Interviewer: The target is a DUF3347 domain-containing protein from Mucilaginibacter.

Its sequence is: MLKNKTILFALLVTLCTLNLRAQNHGSKNNIDTLVNSYMAIKSALIANNGTAAHYKANEMFNILKSQPDKGLSKDQRKVLIDYIDRLLDDGRLINESTDADEQRVHFATLSKNMYHLLKGLKANTYPIYEQYCPMKKTYWLSKKKVIENPYYNDYSKMLNCGNVTETLAPAK

The starting minibinder is: SDDDEDEREIRELRVILKRTLNQLIRAARRYMRVLDRVEAAGSGASAAARRRSYRAYKEMMRYEFEAEKIIVRIQLLQ

A model of the two together, with the target as the first chain:
Amino acid sequence: MLKNKTILFALLVTLCTLNLRAQNHGSKNNIDTLVNSYMAIKSALIANNGTAAHYKANEMFNILKSQPDKGLSKDQRKVLIDYIDRLLDDGRLINESTDADEQRVHFATLSKNMYHLLKGLKANTYPIYEQYCPMKKTYWLSKKKVIENPYYNDYSKMLNCGNVTETLAPAK
Amino acid sequence: SDDDEDEREIRELRVILKRTLNQLIRAARRYMRVLDRVEAAGSGASAAARRRSYRAYKEMMRYEFEAEKIIVRIQLLQ
């Protein structure tokens, strides 16, 4: 009996928190915050730290659920609508694991979706570099031209595998 | 026009949301029944019964996540 009430309470709290999340925090544009949460997941995987990646993916997921279009024009919001479900899926799948190798599979998908989002939004205020490792056949994004590959489980051996394949130039 | 398309999509999403919430309620009831059986057996619950409970929990959570996605999408279209 108490467990049935606990399950119903958890469902009601989840639905209520979605309504309450319409309240915003601060004045910063949520795309910059979203990019930073993506980079934090990448840094955790570079360090081969699946527990940290798990927590950073939860942060990204919560950002996506909390007015992710704040500060966007109507046209930019249409781009976000095209990718929001995919980004939410990517965040959930990374968050559901603490195993870095499992997380890297979903991080590759997240990286492609994030690239397409940022390319369409044209809202980044600093250069973002698309990078690619031909050995892993995978992409990621970086704020730096220097290569730190997030797809290897040994920090030492293939960290520098990759090349810059595109630069997303900053918005004015 | 764009506004007409958005209003049509919102109406369609609300239909899907209602169906998803009904699926969530049914999945939650199934999970509660399976969980009650596992707890009634206590330490005597089989591994198979515990696996059924976990699968029912995961199914319930899948519908909850799908509902969250639909709500976010409706909010962005409004």
């Amino acid at each position: 009996m108490l467990k049935n009430k606990t399950i119903l309470f958890a469902l009601l709290v989840t639905l209520c928190t979605l309504n309450l999340r319409a309240q915003n925090h601060g004045s910063k544009n949520n795309i910059d915050t979203l990019v930073n949460s993506y980079m934090a997941i990448k840094s955790a995987l570079i360090a081969n730290n699946g527990t940290a990646a798990h927590y950073k993916a939860n942060e990204m997921f919560n950002i996506l659920k909390s007015q992710p279009d704040k500060g966007l024009s109507k046209d930019q919001r249409k781009v976000l609508i095209d990718y929001i479900d995919r980004l939410l899926d990517d965040g959930r799948l990374i968050n559901e694991s603490t195993d870095a190798d499992e997380q890297r599979v979903h991080f590759a998908t997240l990286s492609k979706n994030m690239y397409h989002l940022l390319k369409g939004l044209k809202a980044n205020t600093y250069p973002i570099y698309e990078q690619y490792c031909p050995m892993k056949k995978t992409y990621w994004l970086s704020k730096k031209k220097v290569i730190e590959n997030p797809y290897y489980n040994d920090y030492s051996k293939m960290l520098n595998c990759g090349n810059v394949t595109e630069t997303l130039a900053p918005a004015k | 026009s764009d506004d007409d398309e958005d209003e049509r999509e919102i109406r369609e999403l609300r239909v899907i949301l209602k169906r998803t919430l009904n699926q969530l309620i049914r999945a939650a009831r199934r999970y509660m029944r399976v969980l009650d059986r596992v707890e009634a057996a206590g330490s005597g619950a089989s591994a198979a019964a515990r696996r059924r409970s976990y699968r029912a929990y995961k199914e319930m959570m899948r519908y909850e996540f799908e509902a969250e996605k639909i709500i976010v999408r409706i909010q962005l279209l409004q």

Designer: All structures and binding effects here are predictions from modelled interfaces, not measurements.

Interviewer: What happens with the binder mutations D2N and E68L?

Designer: Predicted binding is essentially unchanged, so the starting design remains the parent. The binder loses two salt bridges, from D2 in helix 1 to target K78 and from E68 in helix 2 to target K65. Leucine may compensate by nestling among target L18, F61, K65 and L88.

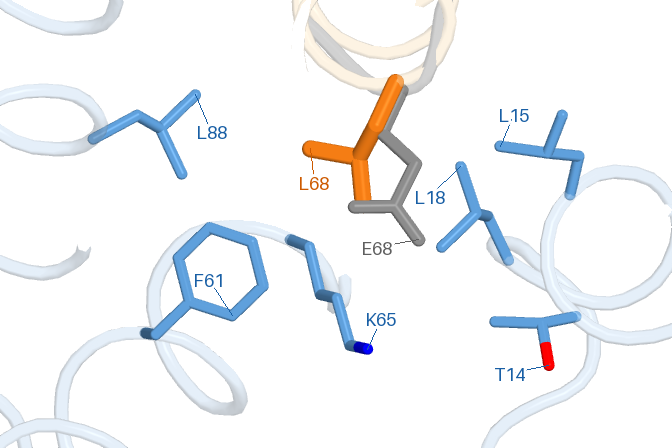
E68L, with the old side chain gray, the new one orange, and target residues including L18, F61 and K65 blue. Throughout, dashed lines are the polar contacts of just the one model drawn; only those that persist from model to model count as bonds in the text.

Interviewer: What about L35V with L76F?

Designer: Predicted binding is much weaker. Binder position 35 only grazes the target either way. In helix 2, F76 still meets target L80, I81 and I84 but loses P68 and D69, while several helix 1 contacts disappear. The ring may fit this hydrophobic patch less well than leucine.

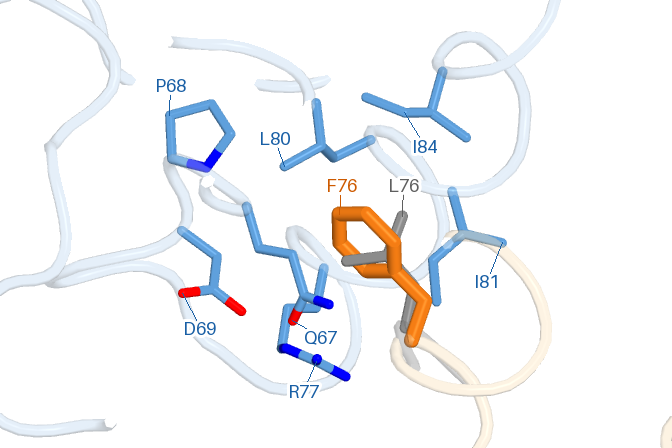
L76F beside target L80, I81 and I84.

Interviewer: How does the candidate with L24Q and Q75S fare?

Designer: The pair is predicted to weaken binding. Binder L24 rests against target L11, a contact the polar glutamine gives up, and helix 1 also loses contacts with target K3, N4 and I7. Binder position 75 is marginal before and after, so a loosened helix 1 seems the likelier cause.

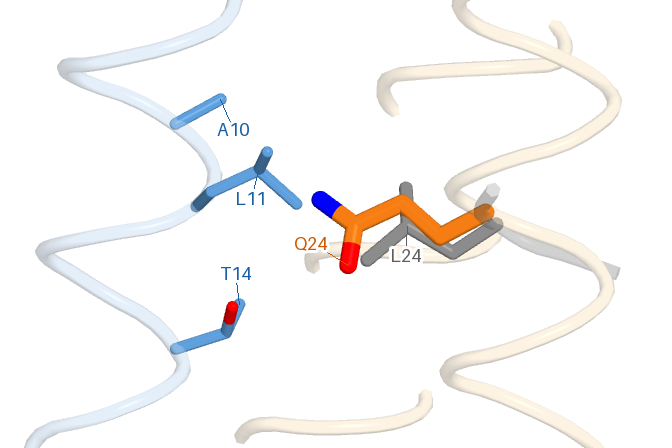
L24Q near target A10, L11 and T14.

Interviewer: And D2S with L77I?

Designer: Predicted binding stays about level, and the parent is kept. Serine drops the salt bridge to target K78, and isoleucine only brushes target I81, where leucine sat snugly. Neither contact appears essential.

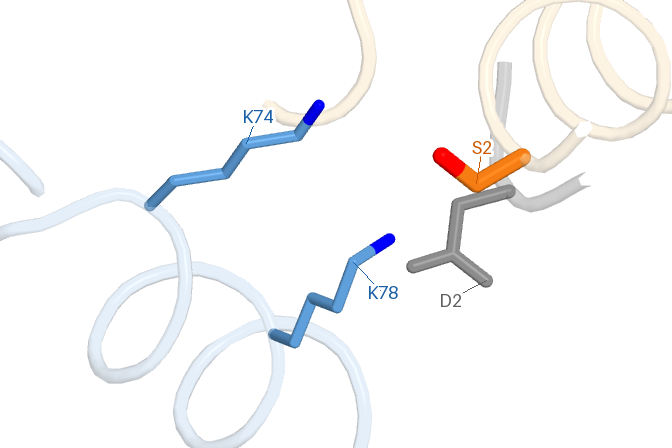
D2S near target K74 and K78.

Interviewer: What do D36L and L76P do?

Designer: They weaken predicted binding. Binder L36 leans on target N4, but P76 loses target L80 and I84. The binder shifts, and helix 1 gives up contacts with target I7 and L11 despite gaining salt bridges elsewhere. Proline's short reach and tendency to disrupt helices could both contribute.

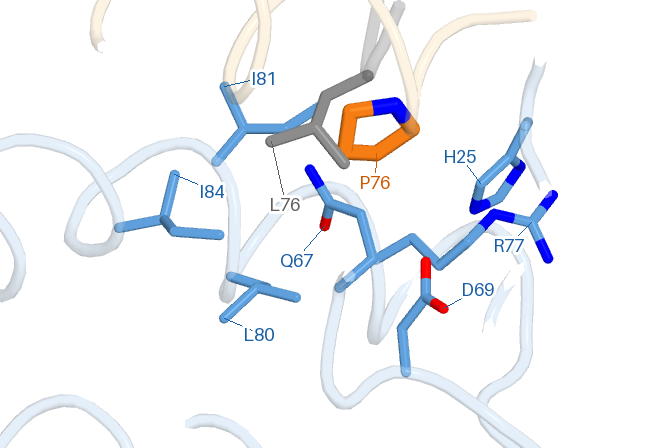
L76P beside target Q67, R77 and I81.

Interviewer: What about E68Y and V72D?

Designer: Predicted binding is far weaker, with no reliable placement of the binder. In the parent, binder E68 pairs with target K65, while V72 lies against that lysine and target I84. Burying aspartate there could be costly, though the bulky tyrosine may also interfere.

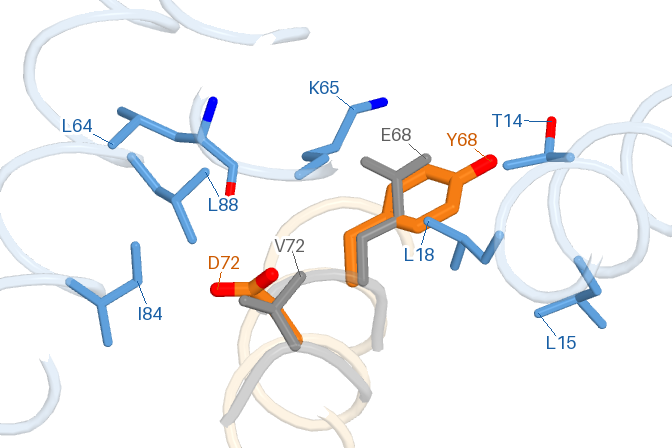
E68Y and V72D overlaid on the parent's pose, with target L18, K65 and I84.

Interviewer: How about M32E with R62G?

Designer: Predicted binding is stronger, and this candidate becomes the parent. In helix 1, E32 keeps methionine's contacts with target N4 and I7 and adds a hydrogen bond to N4's backbone. Binder position 62 hardly engages either way. Binder I25, M60 and A67 gain contacts with target L8, L11 and L15, respectively, suggesting better seating along that hydrophobic stretch, though neither mutation can be credited alone.

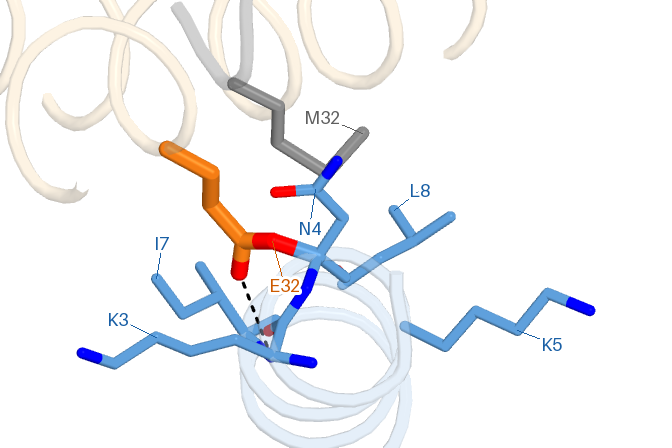
M32E beside target N4, I7 and L8.

Interviewer: What comes of D2M and K69Y?

Designer: They are predicted to weaken binding sharply, leaving the bound arrangement uncertain. The parent's K69, in helix 2, lies along target L88 and forms a salt bridge with target D89, which tyrosine cannot make. Earlier candidates tolerate losing binder D2's bridge to target K78, so suspicion falls on K69Y.

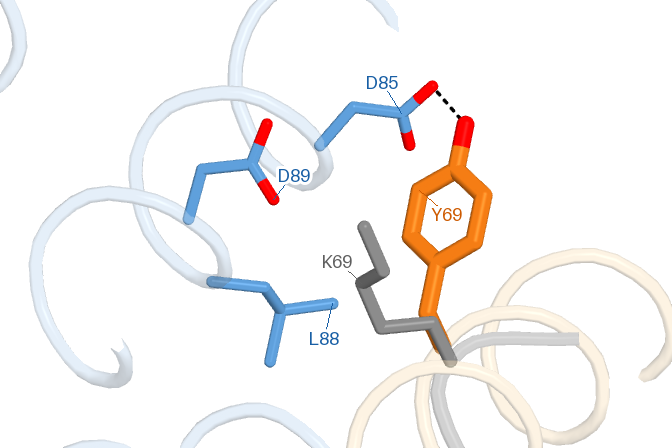
K69Y near target D85, L88 and D89.

Interviewer: And K69E with V72I?

Designer: Again predicted binding is much weaker, and no dependable complex emerges. Glutamate would replace attraction to target D89 with repulsion. Isoleucine might also crowd the spot where binder V72 meets target K65 and L88.

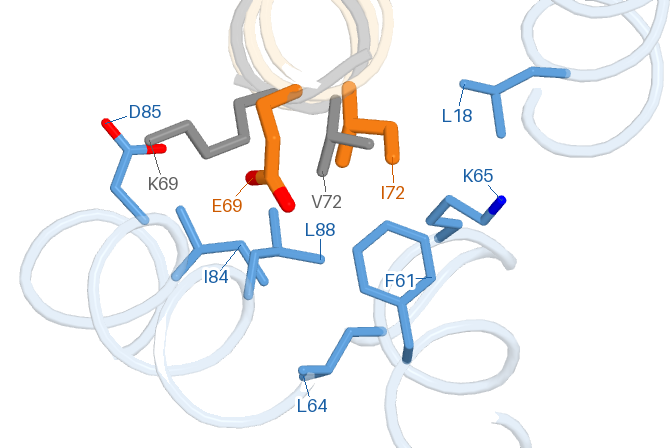
K69E and V72I overlaid on the parent's pose, with target K65, D85 and L88.

Interviewer: What happens with E68Q and Q75N?

Designer: These helix 2 mutations strengthen predicted binding, and both carry forward. Binder Q68 gives up the salt bridge to target K65 but touches target L15 as well as L18. Binder N75 stays against target A22 while losing a hydrogen bond to target N19. Binder E66 also no longer sits close to the similarly charged target D89. Extra packing and less repulsion may outweigh the lost bonds.

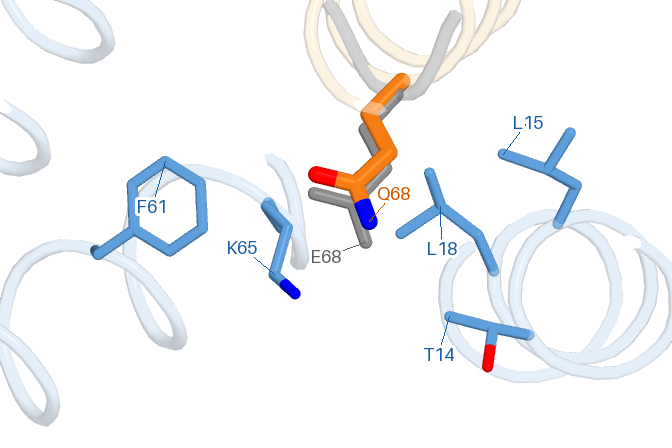
E68Q among target L15, L18 and K65.

Interviewer: How does D6Y with L76K fare?

Designer: Predicted binding is far weaker, and the binder cannot be placed with confidence. Its D6 only skims target K74 in the parent, whereas its L76 sits against target L80, I81 and I84. A charge in that greasy patch is the more plausible problem.

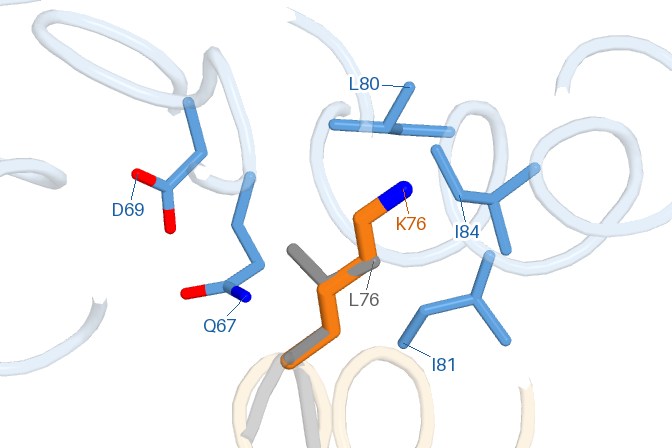
L76K overlaid on the parent's pose, with target L80, I81 and I84.

Interviewer: What about E32V and L76A?

Designer: This pair also greatly weakens predicted binding, with no trustworthy structure to inspect. Alanine is probably too small to cover target L80, I81 and I84. Valine's side chain also cannot replace the hydrogen bond from binder E32, which in this parent goes to the backbone of target L8.

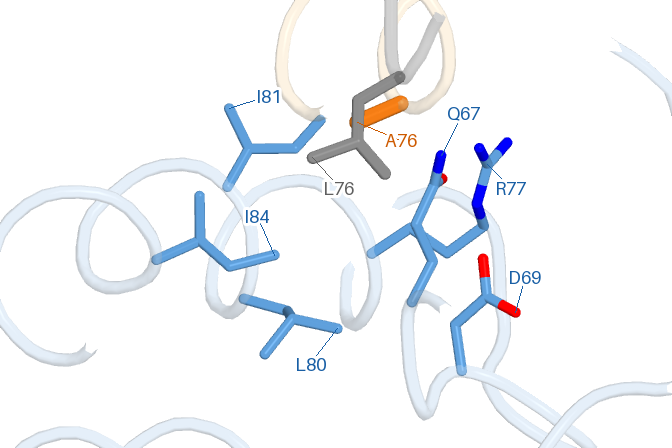
L76A beside target L80, I81 and I84.

Interviewer: And E32Y with F65Q?

Designer: Binding is predicted to be much weaker, and the docking is unresolved. The parent's F65, in helix 2, spreads its ring across target F61, L88, D89 and R92. Glutamine may cover that surface poorly, or tyrosine may fit badly beside target N4 and I7.

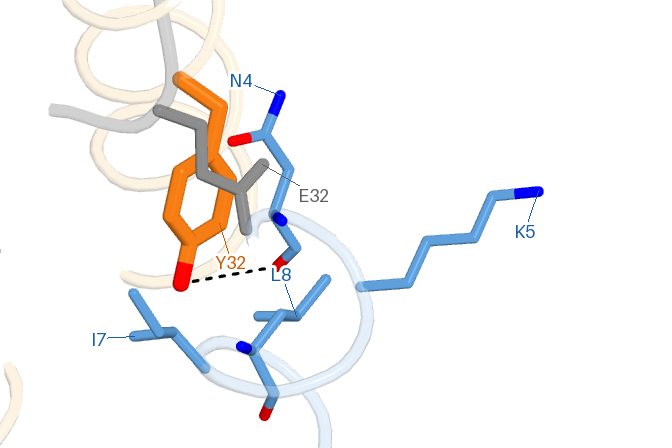
E32Y near target N4, I7 and L8.

Interviewer: What do E64H and F65H do?

Designer: They are predicted to strengthen binding, giving a new parent. Binder H64 retains contact with target L11 and L15 and adds hydrogen bonds to target T14 and the L11 backbone. Binder H65 keeps a ring against target F61, L88 and R92 while hydrogen bonding to target D89. Histidine's polar ring plausibly suits these mixed surfaces, although the two contributions cannot be separated.

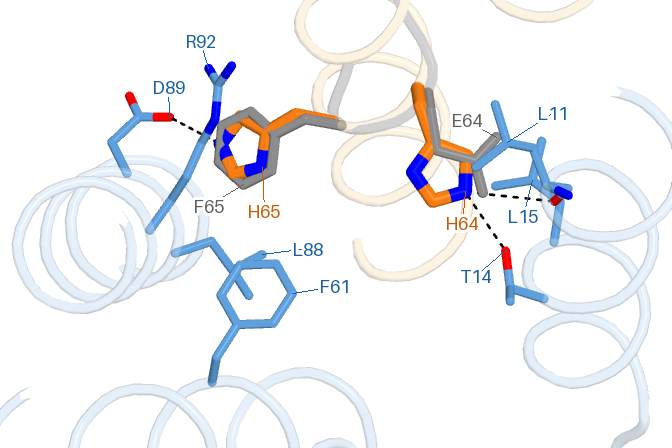
E64H and F65H with target L11, T14, F61 and D89.

Interviewer: How about I25V with A28Q?

Designer: Predicted binding is weaker. Both helix 1 positions touch target L8 in the parent. Binder Q28 keeps that contact and bonds to the backbone of target N4, but the shorter V25 disengages, and binder H64 loses its hydrogen bond to target T14. Those losses may outweigh the gain.

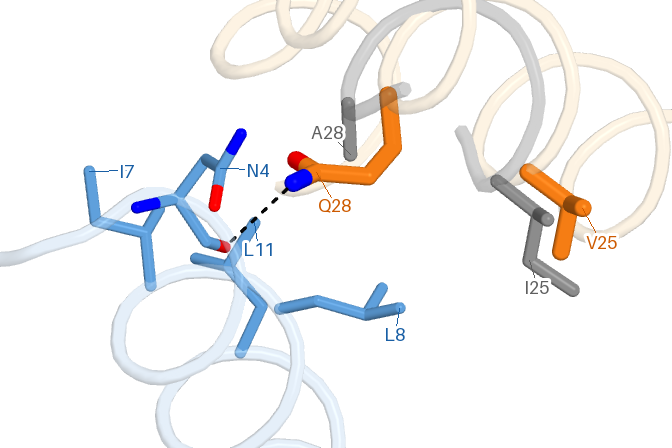
I25V and A28Q near target N4 and L8.

Interviewer: Which candidate comes out best overall?

Designer: The one carrying M32E, R62G, E64H, F65H, E68Q and Q75N, whose predicted binding is far stronger than the starting design's.

Its sequence is: SDDDEDEREIRELRVILKRTLNQLIRAARRYERVLDRVEAAGSGASAAARRRSYRAYKEMMGYHHEAQKIIVRINLLQ

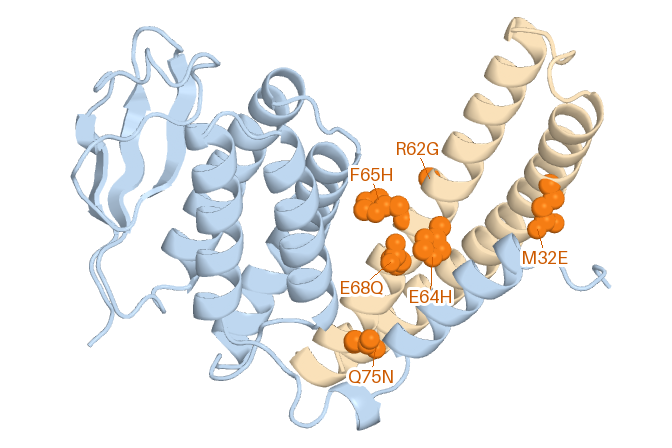
The final complex, with the target pale blue, the binder pale orange and the mutated side chains as orange spheres.

Interviewer: What does this target want from a binder?

Designer: The predictions favor an interface carried mainly by helix 2, though paired mutations make each preference an inference. They favor leucine at binder position 76 against target L80, I81 and I84, a compact valine at 72, and lysine at 69 opposite target D89. Rings that can hydrogen bond suit binder positions 64 and 65, and neutral amides suit 68 and 75.

On helix 1, they favor keeping binder I25, A28 and Y31 against target I7 and L8. Glutamate at binder position 32 accompanies a gain, although it shows no steady contact in the final complex. The salt bridge from binder D2 looks dispensable.

They disfavor charge, proline or a large size change at binder position 76, losing the positive charge at 69, and probably an acid at 72 or a side chain without a ring at 65.